Nanobody variants against a bacterial PAS fold-4 domain-containing protein

The target is a bacterial PAS fold-4 domain-containing protein.

Target sequence: MIDEKVIEAFHIMWDSFPAPVRLIHKNKTVLAVNETAQSMGMKTEVPCFAIGTPEAHKGCMANEAITSNKAQVQHVGSEKIKYWLPVKDYPDVYVHYTITIDSAK

Starting nanobody, numbered sequentially along the chain: QVQLVESGGGVVQPGRSLRLSCAASGFTFRYYPVGWYRQAPGKQRELVASISGGSSDTNYADSVKGRFTISRDNSKNTMYLQMNSLKPEDTAVYYCAKRNPINLSRVDYWGQGTQVTVSS

The two are predicted to dock like this:
């Protein structure tokens, strides 16, 4: 049973973040998406691997984040950084997002 | 405390329509998956229609697809079920439910139910 406080806290902290962010259970279920992700059509209560392509899921570090209880960071090419963040005191969930760096802004 | 209160049930003739409402309180409604279930006499309770929390995606049982429409108004903390082209086999007690976001086969809270009877 997930503590509803973590879903509330996720929305408090992440809804205004300008990139899509997901709260994911260790069983790979997407429990929540921030407002940016919602506006992009990202779904909740579905497996996270059902989102995107199989190629986009290569190198997923969710298990490492959960087992180590430490943030995992992965550079993908020169323009993307993926994050898997454990949630303090909630070992069954993590936060996942990707930052796209565009130097030509 | 979580409360789910159904309304809109009744007795109608085949082919008619009903609209059910579920008023929710005690939780942040827009964050959680909810659904309508029904239980006919002598049968197990079954999912009729569902709507996701964050994305508002809908799913329907095959037996109601094309006839029933689930919706939610997050500003009013209310879920609806529009039931068109009602058949005698739709006769059941209909329940509003707050579904478990980790395991959608689980229901965390049930409403009290509202009776829908379709007969001539």
């Amino acid at each position: 049973m997930i503590d509803e406080k973590v879903i509330e806290a996720f929305h408090i902290m992440w809804d205004s973040f300008p990139a899509p962010v997901r709260l994911i259970h260790k069983n790979k279920t997407v429990l929540a998406v921030n407002e940016t992700a919602q506006s992009m059509g990202m779904k909740t209560e579905v497996p996270c691997f059902a989102i995107g392509t199989p190629e986009a899921h290569k190198g997923c570090m969710a298990n490492e984040a959960i087992t180590s209880n430490k943030a995992q960071v992965q550079h993908v090419g020169s323009e993307k950084i993926k994050y898997w963040l454990p949630v303090k005191d909630y070992p069954d969930v993590y936060v996942h997002y990707t930052i796209t760096i565009d130097s030509a802004k | 405390q979580v409360q789910l209160v159904e309304s809109g049930g009744g007795v109608v003739q085949p082919g008619r329509s009903l609209r059910l409402s579920c008023a929710a309180s005690g939780f942040t409604f827009r964050y959680y998956p909810v659904g309508w279930y029904r239980q006919a006499p002598g049968k197990q309770r079954e999912l009729v229609a569902s709507i996701s929390g964050g994305s508002s995606d809908t799913n329907y049982a095959d037996s109601v697809k094309g006839r029933f429409t689930i919706s939610r108004d997050n500003s009013k903390n209310t879920m609806y079920l529009q039931m068109n082209s009602l058949k005698p086999e739709d006769t059941a007690v209909y329940y509003c439910a707050k579904r478990n976001p980790i395991n959608l086969s689980r229901v965390d809270y049930w409403g009290q139910g509202t009776q829908v009877t379709v007969s001539s």

All structures, and all verdicts on whether an edit strengthens, weakens or preserves binding, are computed rather than measured.

The first candidate combines Pro33Ile in CDR1 with Ile102Pro in CDR3. Pro33 rests against the target's Glu45, and Ile102 against its Ile2, His25 and Leu31. This binder is predicted to underperform the parent, meaning the best design so far. No reliable bound structure emerges, so contacts cannot show which edit is responsible.

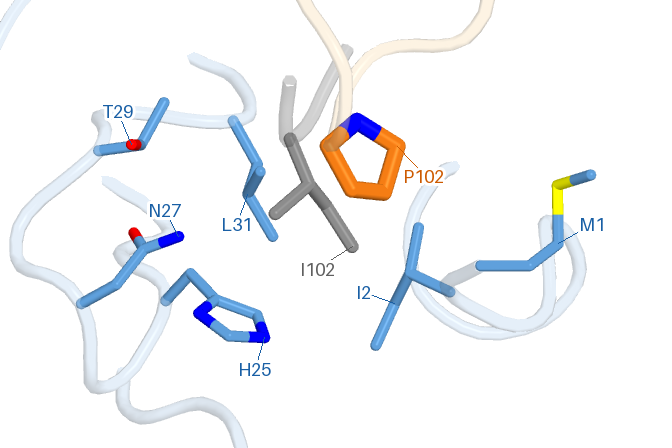
Ile102Pro near target Ile2, His25 and Leu31, with the old side chain gray, the new one orange and target residues blue. In every panel, a dashed line is a polar contact in that particular model; only those that persist from model to model count as bonds in the text.

Consider Ser55Ala in CDR2. The serine touches target Lys43 and hydrogen-bonds to the backbone of target Thr44. The edit greatly hurts predicted binding. The candidate cannot be placed confidently on the target, and the missing hydroxyl is a possible cause.

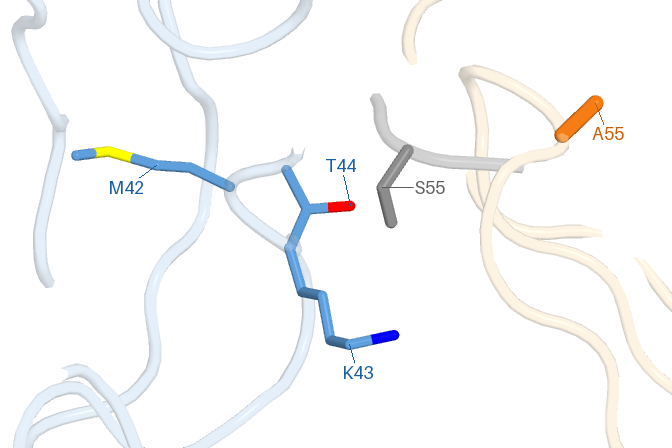
Ser55Ala, overlaid on the parent's pose, near target Met42, Lys43 and Thr44.

Ser55Thr changes the same serine beside target Lys43 and Thr44. Predicted affinity stays about level with the parent, which is kept. Thr55 trades those contacts for packing against target Gln38. Elsewhere, the binder's Ile102 backbone gains a hydrogen bond to target Asn27, while its Thr28 loses one to target Glu8. A small hydroxyl-bearing residue seems to suit position 55, even without the original hydrogen bond.

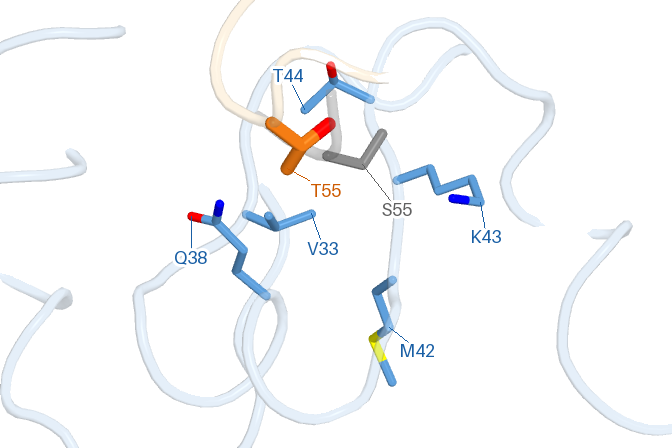
Ser55Thr beside target Gln38, Lys43 and Thr44.

Tyr32Leu replaces a CDR1 ring lying against Glu4 and Ile7 on a target helix. According to the prediction, the binder holds the target better, and it becomes the parent. Leu32 keeps only the Glu4 contact, while the binder's Pro101 now meets target Leu31. The smaller side chain may let CDR3 settle closer.

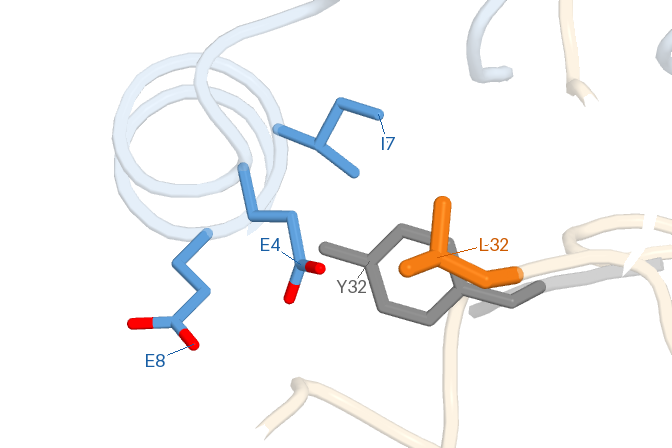
Tyr32Leu with target Glu4, Ile7 and Glu8.

The next candidate pairs Gly53Ser in CDR2 with Ile102Leu. The Gly53 backbone hydrogen-bonds to target Glu45, and Ile102 touches target Ile2, His25 and Leu31. The binder ends up with worse predicted binding. Ser53 bonds to target Thr44 and Glu45, and Leu102 exchanges target Ile2 for Thr29, but the binder's Ser55 and Pro101 lose their contacts. Either edit might be displacing its neighbours.

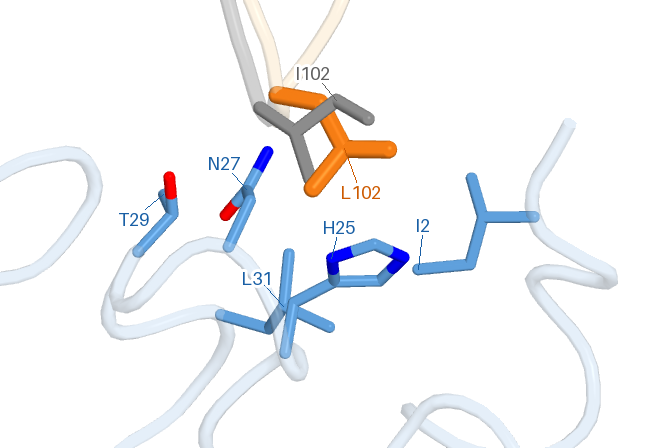
Ile102Leu among target Ile2, His25, Thr29 and Leu31.

Ser52Arg and Gly53Ser change adjacent CDR2 residues. Ser52 only grazes target Thr44 and Glu45, and Gly53 bonds to the latter. This binder is expected to underperform the parent. Both new residues hydrogen-bond to Thr44 and Glu45, but the binder's Gly54 loses its bond to Thr44 and Ser55 loses its contacts. The new bonds may come at the expense of the loop's fit.

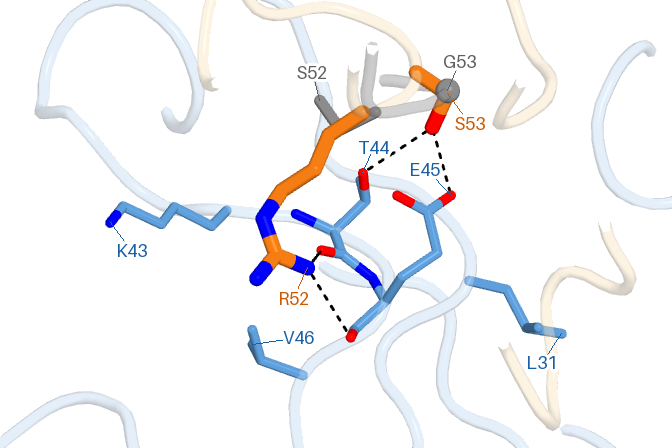
Ser52Arg and Gly53Ser near target Lys43, Thr44 and Glu45.

Take Gly54Tyr, at a CDR2 glycine whose backbone bonds to target Gln38 and Thr44. It hurts modelled binding. Tyr54 lies against target His11 and Gln38 and retains the Gln38 bond, but the Thr44 bond and the binder's Ser55 contacts disappear. A new backbone bond from Ile102 to target Asn27 does not compensate. The rigid ring probably shifts CDR2 away from the target loop.

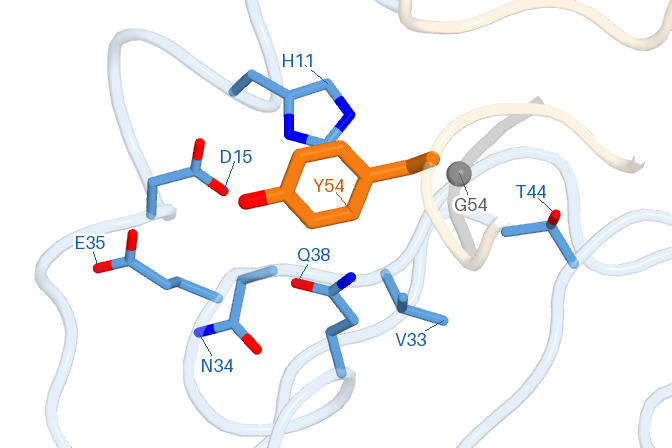
Gly54Tyr with target His11, Gln38 and Thr44.

Leu32Arg comes with Ser52Lys. Leu32 touches target Glu4, while Ser52 brushes target Thr44 and Glu45. Computed affinity stays roughly level, and the parent is retained. Arg32 forms salt bridges with target Glu4 and Glu8, Lys52 and the Ser55 backbone bond to target Thr44, and the binder's Pro101 reaches Glu4. The cost of stripping water from the charged groups may cancel these gains.

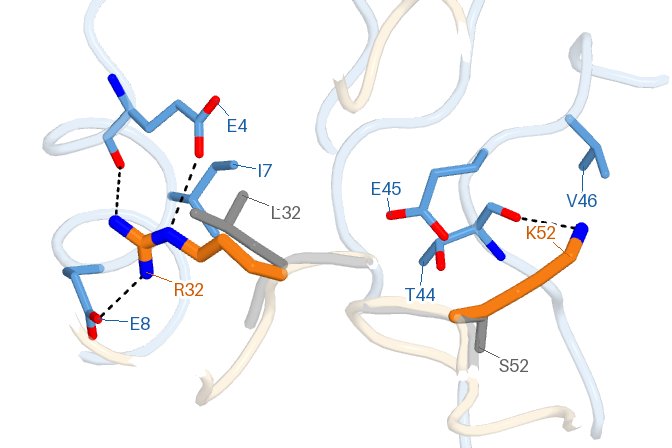
Leu32Arg and Ser52Lys with target Glu4, Glu8 and Thr44.

Pro101Tyr alters the CDR3 proline resting on target Leu31. The prediction is a binder worse at holding the target. Tyr101 contacts target Ile2, Glu4, Ile7 and Leu31 and bonds to the Ile2 backbone, but the binder's Ile102 loses Leu31. Proline's shaping of the loop may be worth more than the added contacts.

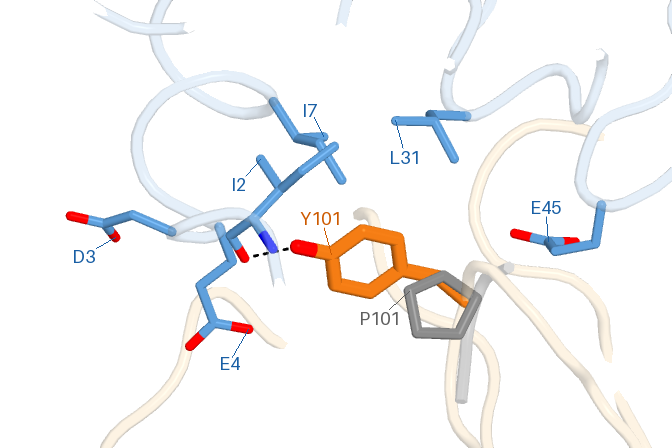
Pro101Tyr among target Ile2, Glu4, Ile7 and Leu31.

Tyr31Lys and Leu32Lys place positive charges in CDR1. Tyr31 sits against target Ile7, Glu8 and His11, and Leu32 against target Glu4. Predicted binding ends up far worse. There is no dependable pose to interpret, though lysines plausibly cannot replace the lost packing, even on an acidic helix.

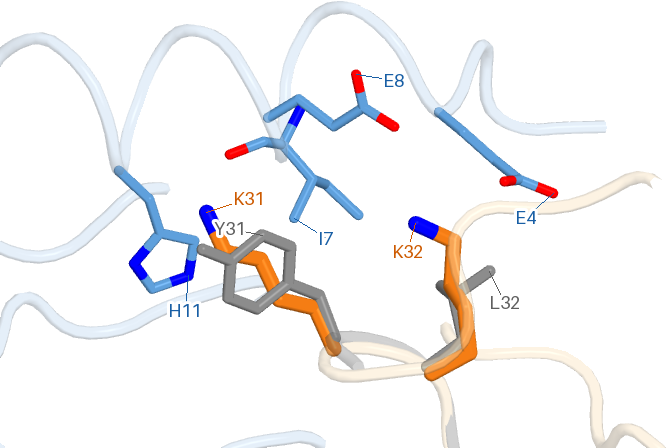
Tyr31Lys and Leu32Lys, overlaid on the parent's pose, with target Glu4, Ile7, Glu8 and His11.

Gly54Asn is paired with Pro101Leu. Gly54 bonds to target Gln38 and Thr44, and Pro101 touches target Leu31. The binder with both edits is predicted to fall short of the parent. Asn54 keeps the Gln38 bond and adds one to the backbone of target Met42, but only packs against Thr44. Leu101 takes over target Ile2 from the binder's Ile102, and Ser55 loses its contacts. A poorer fit of either loop could be responsible.

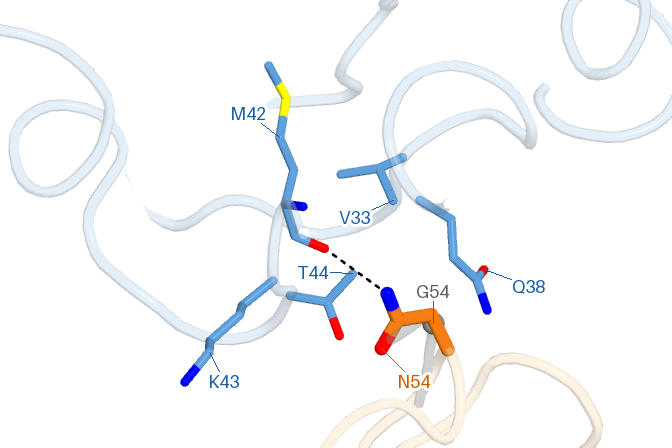
Gly54Asn beside target Gln38, Met42 and Thr44.

Now consider Leu32Tyr with Arg106Glu. Leu32 touches target Glu4, while Arg106 in CDR3 has no lasting target contact. The pair hurts predicted binding. Tyr32 regains target Ile7, and the binder's Pro101 leaves target Leu31. Undoing Tyr32Leu could account for the decline, leaving the effect of Glu106 unclear.

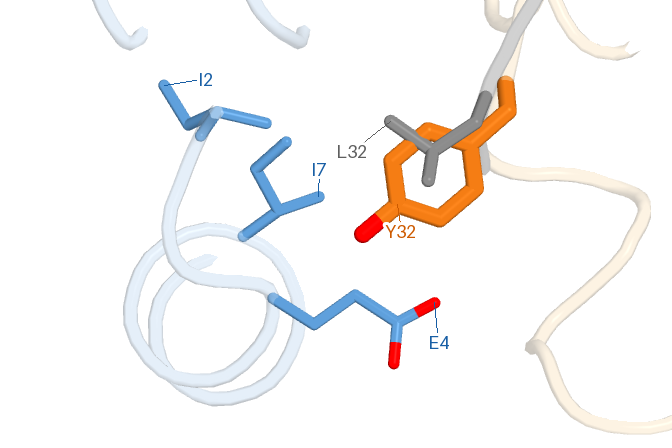
Leu32Tyr near target Ile2, Glu4 and Ile7.

Another candidate joins Leu32Tyr with Gly54Gln. Leu32 contacts target Glu4, and the Gly54 backbone bonds to target Gln38 and Thr44. Predicted affinity rises above the parent's, and both edits are carried forward. Gln54 preserves those backbone bonds, packs against target Val33 and Thr44, and adds hydrogen bonds to Gln38 and the Val33 backbone. Tyr32 touches target Glu4 and Ile7 and bonds to Glu8, while the binder's Pro101 leaves target Leu31. Only Gln54 distinguishes this candidate from the start, so it accounts for the gain over that design, probably because its flexible amide reaches new partners without unseating CDR2.

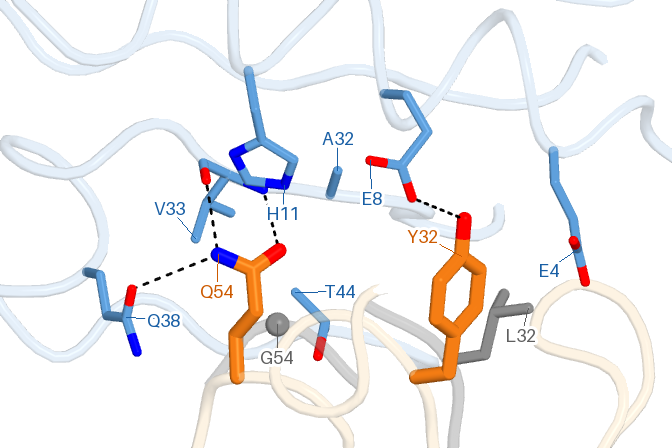
Gly54Gln and Leu32Tyr with target Glu4, Glu8, Val33, Gln38 and Thr44.

Thr28Lys in CDR1 accompanies Ser55Arg. Thr28 hydrogen-bonds to target Glu8, and Ser55 contacts target Lys43 and Thr44. According to the prediction, the binder becomes much worse at holding the target. Its bound position is uncertain. Arginine might crowd or repel Lys43, but the two edits' effects cannot be separated.

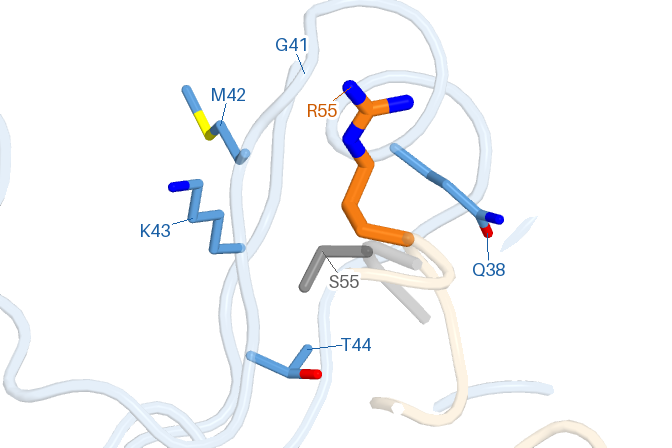
Ser55Arg near target Gln38, Lys43 and Thr44.

Tyr31Asn is combined with Ile102Leu. Tyr31 covers target Ile7, Glu8 and His11, and Ile102 meets target Ile2, His25 and Leu31. The binder ends up binding far worse in the model. Asn31 retains only Ile7, and Leu102 swaps target Leu31 for Thr29. The binder's Thr28 and Tyr32 move their hydrogen bonds from target Glu8 to Glu4, Tyr32 loses target Ile7, and Gln54 picks up target Ala32. This suggests that CDR1 slips without the ring, although Leu102 may contribute.

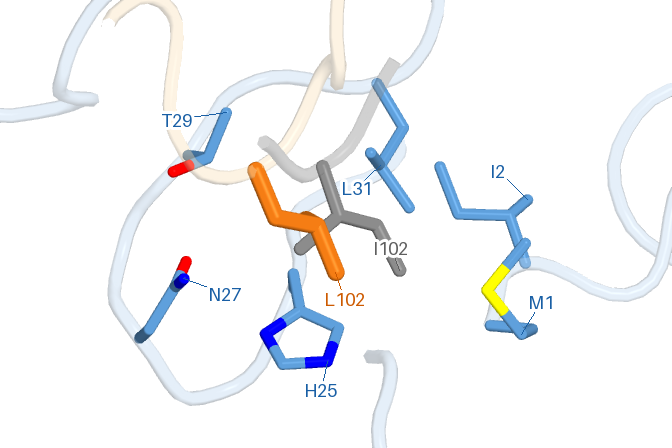
Ile102Leu beside target Ile2, His25, Thr29 and Leu31.

Ile102Leu is next paired with Asp108Gly, also in CDR3. Ile102 contacts target Ile2, His25 and Leu31, and Asp108 lies near the similarly charged target Glu4. This binder is predicted to outbind the parent and replaces it. Leu102 keeps His25 and Leu31, while Gly108 makes no stable contact. Relief of charge repulsion is a plausible reason, but neither edit is tested alone.

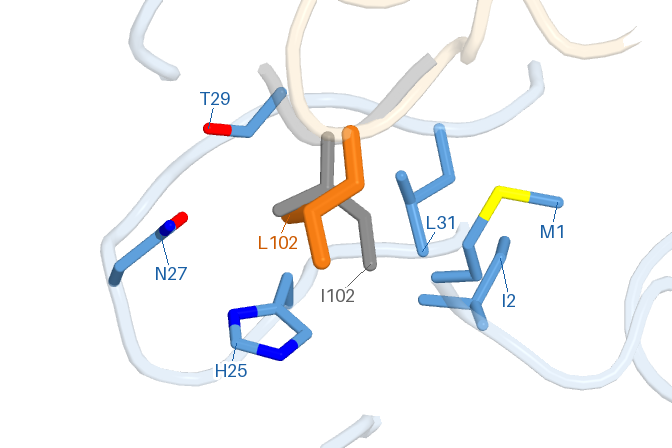
Ile102Leu with target Ile2, His25 and Leu31.

The best design overall carries Gly54Gln, Ile102Leu and Asp108Gly. Its interface is modelled with confidence, and its predicted binding is far better than that of the start.

Final sequence: QVQLVESGGGVVQPGRSLRLSCAASGFTFRYYPVGWYRQAPGKQRELVASISGQSSDTNYADSVKGRFTISRDNSKNTMYLQMNSLKPEDTAVYYCAKRNPLNLSRVGYWGQGTQVTVSS

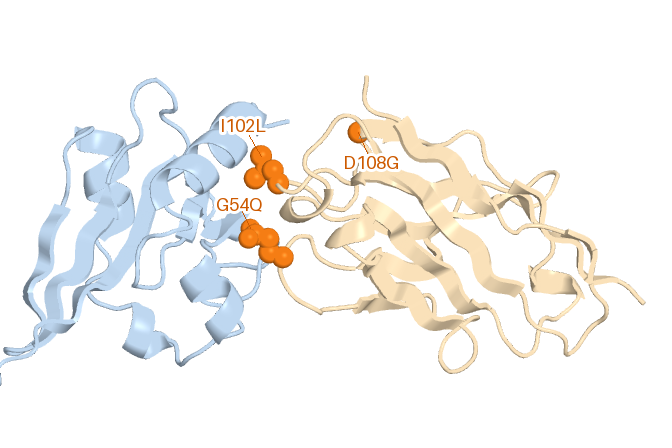
The final complex, with the target pale blue, the binder pale orange and side chains that differ from the start as orange spheres.

Against the target helix bearing Glu4, Ile7, Glu8 and His11, the predictions favor a binder with an aromatic ring at position 31, supported by hydrogen bonds from Thr28 and Tyr32. Leucine also serves at 32, and does better than tyrosine when position 54 is glycine. Near target Glu4, the favored design keeps the salt bridge from its Lys98 and has no acid at 108. An aliphatic side chain at binder position 102 covers target His25 and Leu31.

In CDR2, the predictions favor glycine at 53, glutamine at 54 to reach target His11, Val33, Gln38 and Thr44, and serine or threonine at 55. The binder's Asp57 pairs with target Lys43, and its Pro33 and Leu104 rest against target Glu45. The predictions argue against alanine at 55, tyrosine at 54 or 101 and, from paired edits only, replacing Tyr31 or placing arginine at 55. Extra contacts tend not to improve predicted binding when they loosen CDR2 from target Lys43 and Thr44.